# Mutating a minibinder against the Rhs protein

The target is the type IV secretion protein Rhs from Bacteroidales.

Target sequence: MKRLLVAAILAMLSASLSQAQTITDSGYRTVGYISSDGTIQDSGYATIGHIRSDGTIQDRNYKTIGRLKSNGTVQDSGYRTAGHIRKDGTVLDSSYRTIGHVKEDGSVLDSSYRTIGHAKGIPLQWAALYFFFKL

Starting binder sequence: MSQEEADFEESMNQYISDAKDLRERLRAQGRSPEEVAAEVEKLRRAFLRYIRENYGDLLEANGISEEQIERRLRAGLQ

Predicted starting complex, target first:
Amino acid sequence: MKRLLVAAILAMLSASLSQAQTITDSGYRTVGYISSDGTIQDSGYATIGHIRSDGTIQDRNYKTIGRLKSNGTVQDSGYRTAGHIRKDGTVLDSSYRTIGHVKEDGSVLDSSYRTIGHAKGIPLQWAALYFFFKL
Amino acid sequence: MSQEEADFEESMNQYISDAKDLRERLRAQGRSPEEVAAEVEKLRRAFLRYIRENYGDLLEANGISEEQIERRLRAGLQ
Repeated sequence: MKRLLVAAILAMLSASLSQAQTITDSGYRTVGYISSDGTIQDSGYATIGHIRSDGTIQDRNYKTIGRLKSNGTVQDSGYRTAGHIRKDGTVLDSSYRTIGHVKEDGSVLDSSYRTIGHAKGIPLQWAALYFFFKL
Repeated sequence: MSQEEADFEESMNQYISDAKDLRERLRAQGRSPEEVAAEVEKLRRAFLRYIRENYGDLLEANGISEEQIERRLRAGLQ
């Protein structure tokens, strides 16, 4: 009993340190996960990509497919602007048109302020990359 | 230089690159010089609004006018 309890506590502490945050659609159905190390998974836990600490964006094979620049510019693999993520969570396309928003509470909205998903506990820029950019 | 200043400078350089790319794409599509100029003008106006919204305080603090910004953007396309 005591050994199983200690193992369960250690497992919970380990899970807390490495736990992926859930991404949902507007109806709170799970569509994916993003871990604190930037690993992106689909709802079946298959790795689909990575966001590196230097802003490099990679596919499941670690091939660079884009970049998130310090000014919030999102680039594709060819260094072309795909769009922009403002510090306030406003998301713009390459023509500076608003295409959506990520709020501090994790709500993700389209350009008409309709909820399209949730990314609570995920950095605003990472949530914006997931929901608005097909790199 | 501050991070905000570096971000502003990167944004300026990215616009110039993007505007050149837009111009080249429109020319490759066979658009007239007037159509190309109009589309580049639209992008410049949108970018100036973006700069105003994101860096307006920086510009004011450094005494940088929007006329100076616009002149730099136009020069970068020549």

Nothing here is measured in the laboratory: all structures and effects on binding are computed predictions.

## D7P and D18N

The first variant replaces two aspartates in helix 1 of the starting binder, our initial template, which has no reliable placement on the target. The variant is expected to be a weaker binder and is set aside. It cannot be placed either, so contacts offer no explanation, although proline often disrupts helices.

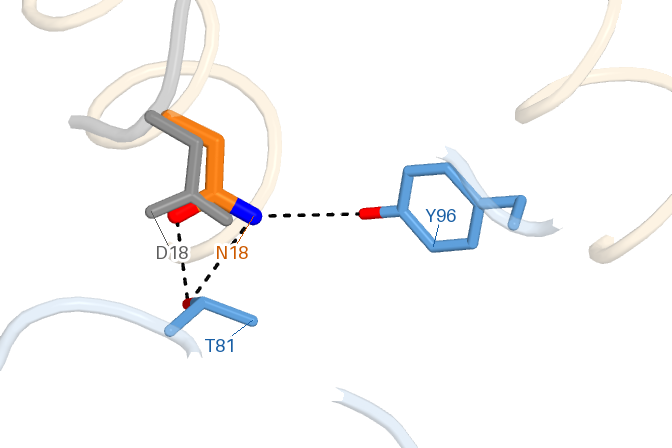
D18N near target T81 and Y96, with the old side chain gray, the new one orange and target residues blue. Each close-up shows one of several predicted models, with close polar atoms joined by dashes; the text counts only contacts that most of the models share.

## D21E and Y50A

D21E lengthens an acid in helix 1, and Y50A removes an aromatic ring from helix 2. Neither original residue has an assignable partner. A weaker binder is expected, so the template stays. With the placement still uncertain, the cause is unclear.

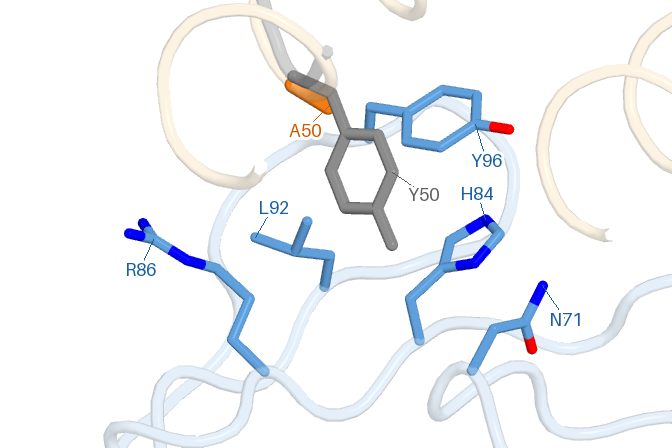
Y50A with target N71, H84, R86, L92 and Y96.

## D7Y and E10Q

Two helix 1 acids, whose contacts are unresolved, become neutral residues. This variant is also expected to bind more weakly and is dropped. It finds no dependable position from which to infer a reason.

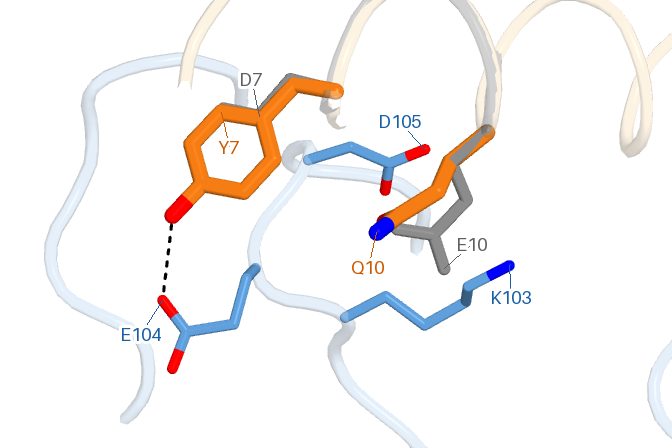
D7Y and E10Q near target K103, E104 and D105, with the old binder laid onto the new pose.

## N54E

An asparagine in helix 2, with no established partner, becomes glutamate. The variant is expected to be a much stronger binder and becomes the template. It has a well-defined position, with binder E54 lying against target R86 and forming a salt bridge to it. Pairing a negative carboxylate with the positive arginine probably helps anchor the helix.

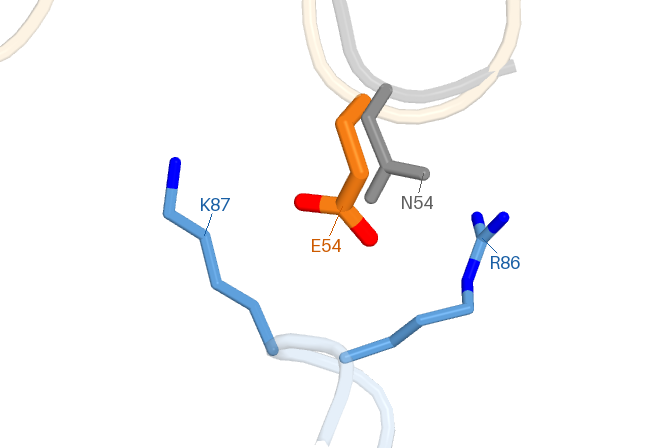
N54E beside target R86 and K87.

## F47M and E53R

In helix 2, binder F47 rests against target Y96, and binder E53 forms a salt bridge with target R86. Changing them to methionine and arginine is expected to give a far weaker binder, and neither mutation is kept. The defined placement disappears. Repulsion between arginines, loss of aromatic packing, or both may be responsible.

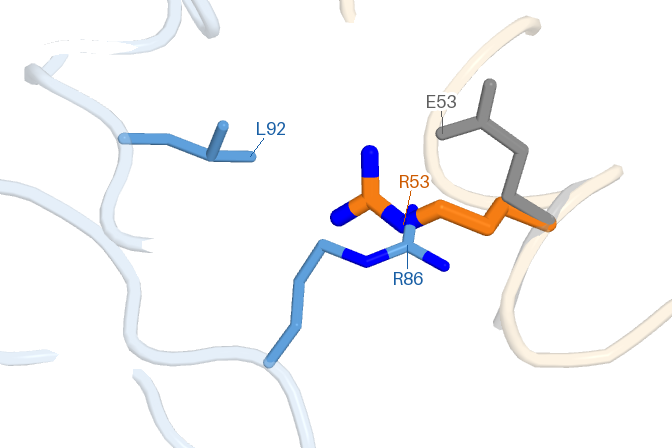
E53R near target R86 and L92, with the variant laid onto the template's pose.

## D7L

Binder D7 hydrogen-bonds to target S70 and sits against both S70 and N71 in a target loop. With leucine in its place, the binder is expected to be much weaker, so D7 stays. The variant has no reliable placement. Leucine's side chain cannot hydrogen-bond and probably suits this polar loop poorly.

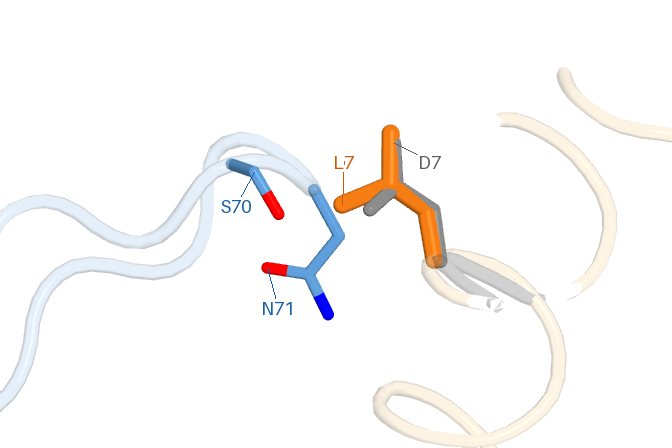
D7L beside target S70 and N71, with the variant laid onto the template's pose.

## Q14T and E54Y

Threonine replaces binder Q14, which contacts target T73, while tyrosine replaces the glutamate paired with target R86. The prediction is a much weaker binder, and the template stands. Binder T14 only grazes target T73 and T81, and binder Y54 meets target R86 without a salt bridge. Shorter reach and lost charge could each contribute.

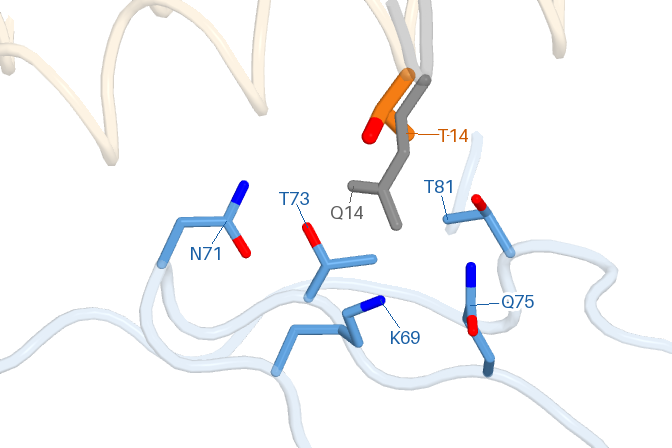
Q14T with target K69, N71, T73, Q75 and T81.

## D7H and Y50F

Binder D7, hydrogen-bonded to target S70, becomes histidine. Binder Y50, lying against target L92 and Y96, loses its hydroxyl. This pair is expected to make a weaker binder and is not retained.

Both new residues preserve the old contacts, and F50 also touches target R86. Elsewhere, binder E4 gains a salt bridge to target K87, while binder Q3 loses its hydrogen bond to target S70. These mixed changes give no clear cause.

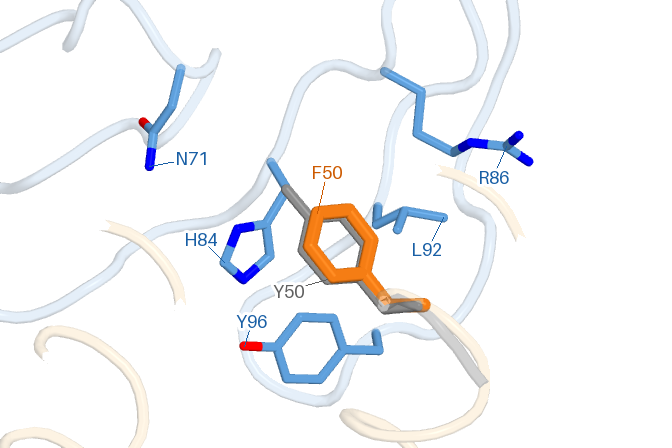
Y50F among target N71, H84, R86, L92 and Y96.

## D7K and E54H

The binder acids facing target S70 and R86 become lysine and histidine, respectively. A far weaker binder is expected, leaving the template unchanged. The variant lacks a settled position, plausibly because it trades negative charge for positive near a surface bearing lysines and arginine.

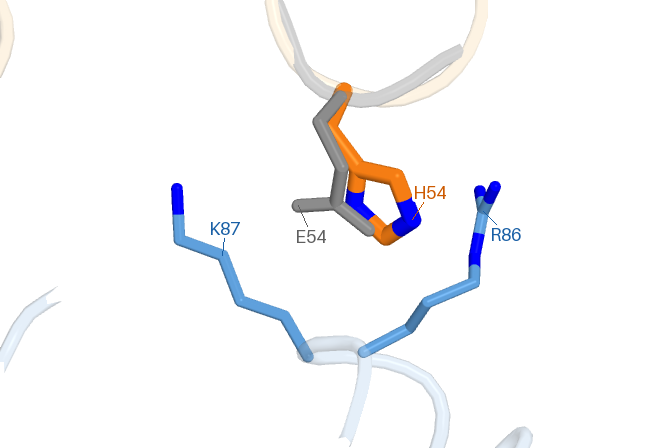
E54H near target R86 and K87, with the variant laid onto the template's pose.

## E10N and A46Q

E10N neutralizes the salt-bridge partner of target K69, and A46Q enlarges a small residue touching target Y96. The variant is expected to bind much more weakly and is discarded. It can no longer be placed with confidence, perhaps through loss of the charge pair or crowding at the tyrosine.

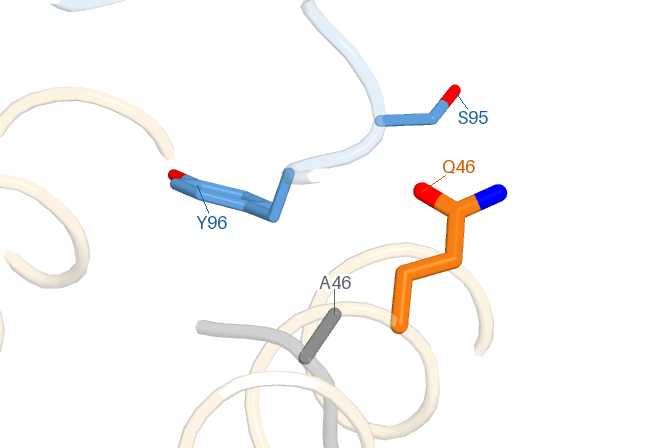
A46Q beside target S95 and Y96.

## L43E and E54D

L43E puts a charge where helix 2 meets target Y96, while E54D shortens the acid paired with target R86. Together they are expected to yield a much weaker binder, so both are left behind. No reliable complex emerges. Glutamate may be a poor neighbor for the ring, and aspartate may fall short of the arginine.

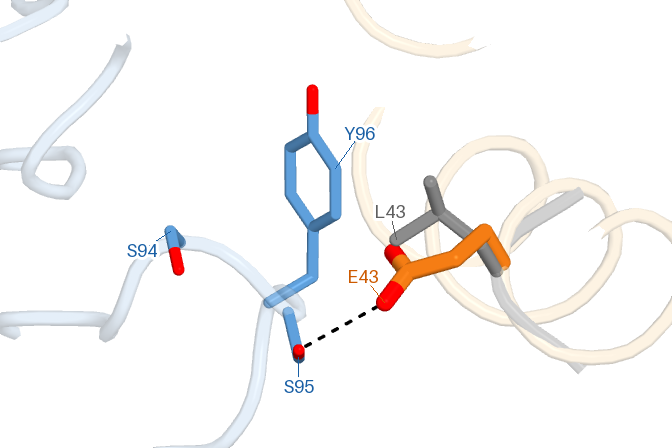
L43E near target S94, S95 and Y96.

## E39A and S65T

Binder E39 in helix 2 becomes alanine, and binder S65 in a loop becomes threonine. Neither original residue touches the target consistently. The variant is expected to be a stronger binder and takes over as template. The new residues also lack steady contacts, so the interface does not explain the gain. Alanine's preference for helices is one possible contribution.

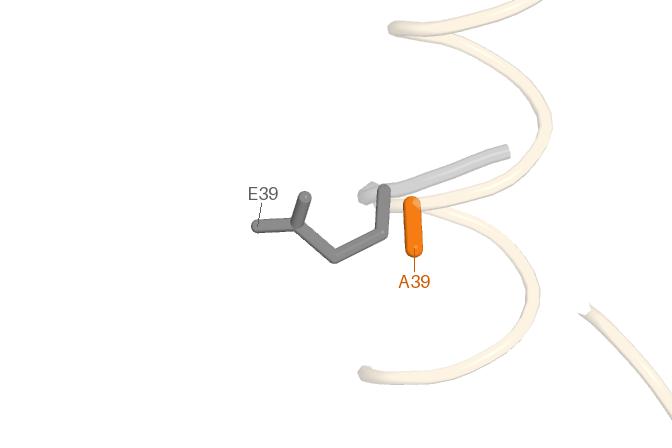
E39A, with no target residue close enough to be drawn.

## D7E and E10A

D7E lengthens the acid that hydrogen-bonds to target S70, and E10A removes the one paired with target K69. Weaker binding is expected, and the template is retained. The binder shifts: its E7 touches only target N71, its A10 has no lasting contact, and its Q3 no longer bonds to target S70. Losing these polar links probably accounts for the decline.

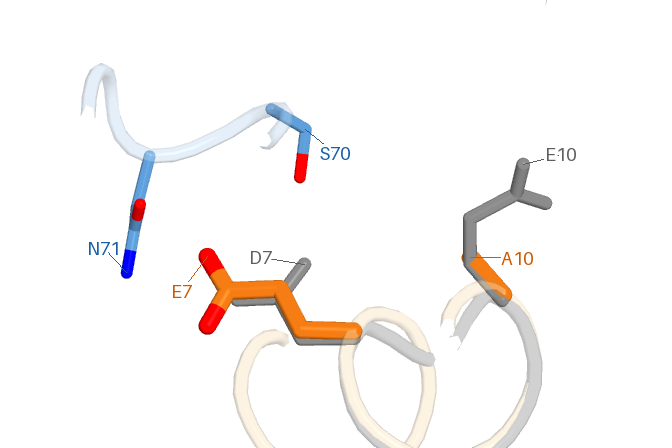
D7E and E10A near target S70 and N71, with the old binder laid onto the new pose.

## S11T and Q14D

In the current template, binder S11 hydrogen-bonds to target N71, and binder Q14 to target Q75 and T81. Substituting threonine and aspartate is expected to produce a stronger binder, and both mutations are carried forward.

Binder T11 keeps the bond to target N71. Binder D14 switches partners, forming a salt bridge with target K69 and hydrogen bonds with target N71 and T73. Binder E10 also settles against target K69, and binder E54 gains a salt bridge to target K87. The aspartate's network is a plausible cause, though the two mutations are not separated here.

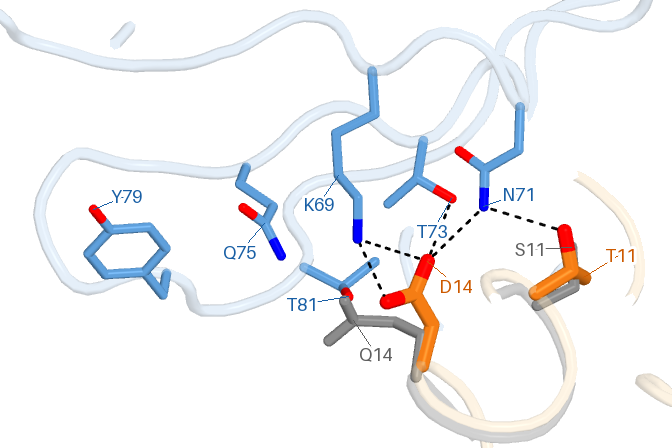
Q14D and S11T with target K69, N71, T73, Q75, Y79 and T81.

## L43G

This mutation strips away the leucine side chain that rests on target Y96. The binder is expected to be far weaker, so L43 remains. Glycine makes no steady contact, and binder D14 loses its hydrogen bond to target T73, although binder E4 gains a salt bridge to target K87. Lost hydrophobic packing and a more flexible helix are both likely costs.

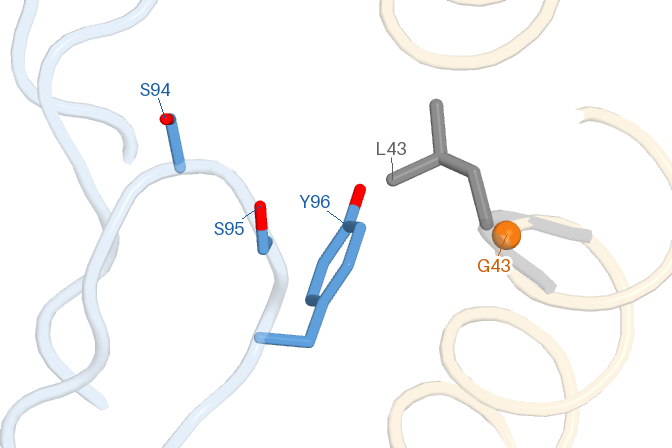
L43G near target S94, S95 and Y96.

## T11S and Y55Q

Binder T11, hydrogen-bonded to target N71, returns to serine. Binder Y55 in helix 2, which only brushes the same asparagine, becomes glutamine. A stronger binder is expected, and this becomes the template.

Binder S11 keeps the hydrogen bond, while Q55 has no steady partner. Binder E10 now lies against target N71, and binder E54 hydrogen-bonds to the backbone of target K87. Removing the bulky ring may let its neighbors settle, but neither mutation can be credited alone.

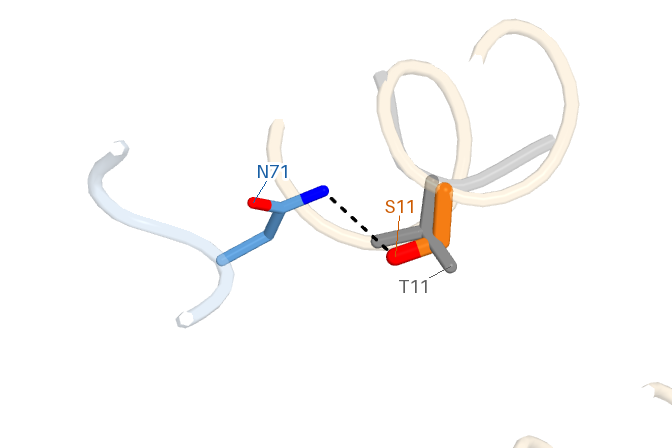
T11S beside target N71.

## D18Y and F47V

D18Y places a large ring where aspartate touches and hydrogen-bonds to target T81. F47V removes a ring that meets target Y96. The variant is expected to be a much weaker binder and is not adopted. Its placement becomes uncertain, possibly from crowding at the first site or a gap at the second.

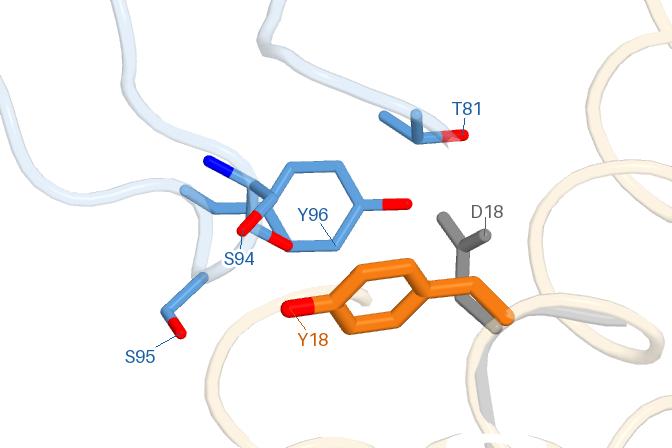
D18Y near target T81, S94, S95 and Y96, with the variant laid onto the template's pose.

## D7E and D18H

The binder aspartates bonded to target S70 and T81 become glutamate and histidine, respectively. Much weaker binding is expected, and the template holds. The variant has no dependable position. Since D7E preserves charge, the likely problems are its extra length, the loss of the acid at position 18, or both.

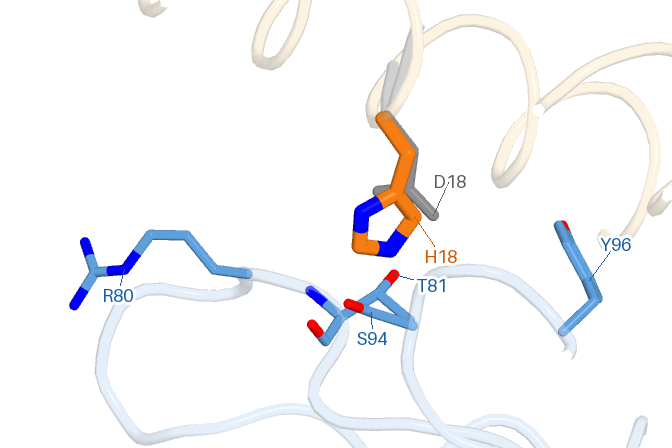
D18H near target R80, T81, S94 and Y96, with the variant laid onto the template's pose.

## The design with Q14D, E39A, N54E, Y55Q and S65T

The best design overall carries these five mutations. It has a confidently predicted interface and is expected to be a much stronger binder than the start.

Final binder sequence: MSQEEADFEESMNDYISDAKDLRERLRAQGRSPEEVAAAVEKLRRAFLRYIREEQGDLLEANGITEEQIERRLRAGLQ

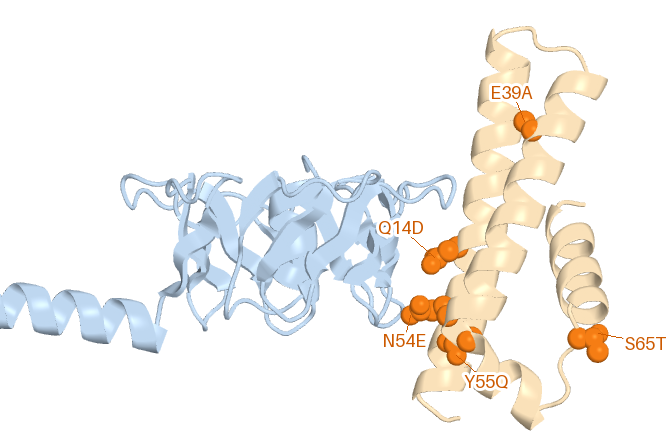
The whole final complex, with the target pale blue, the binder pale orange and side chains that differ from the start as orange spheres.

## What this target wants from a binder

Along binder helix 1, the predictions favor polar and acidic side chains. Binder Q3 and D7 hydrogen-bond to target S70, binder S11 to target N71, and binder D18 to target T81. Binder E10 and D14 pair with target K69, and D14 also bonds to target N71 and T73. Short aspartates appear to suit positions 7, 14 and 18, while either serine or threonine supplies the bond at 11.

Along helix 2, they favor a hydrophobic patch followed by glutamates. Binder L43, A46, F47 and Y50 gather around target Y96, with Y50 also reaching target L92 and R86. Binder E53 and E54 both pair with target R86, and E54 engages target K87 as well.

Single mutations give the clearest support to binder D7, L43 and E54, while the other preferences rest on paired mutations or modelled contacts. The predictions argue against neutralizing or reversing the interface acids, changing their length, enlarging binder A46, and shrinking or charging the side chains that cover target Y96.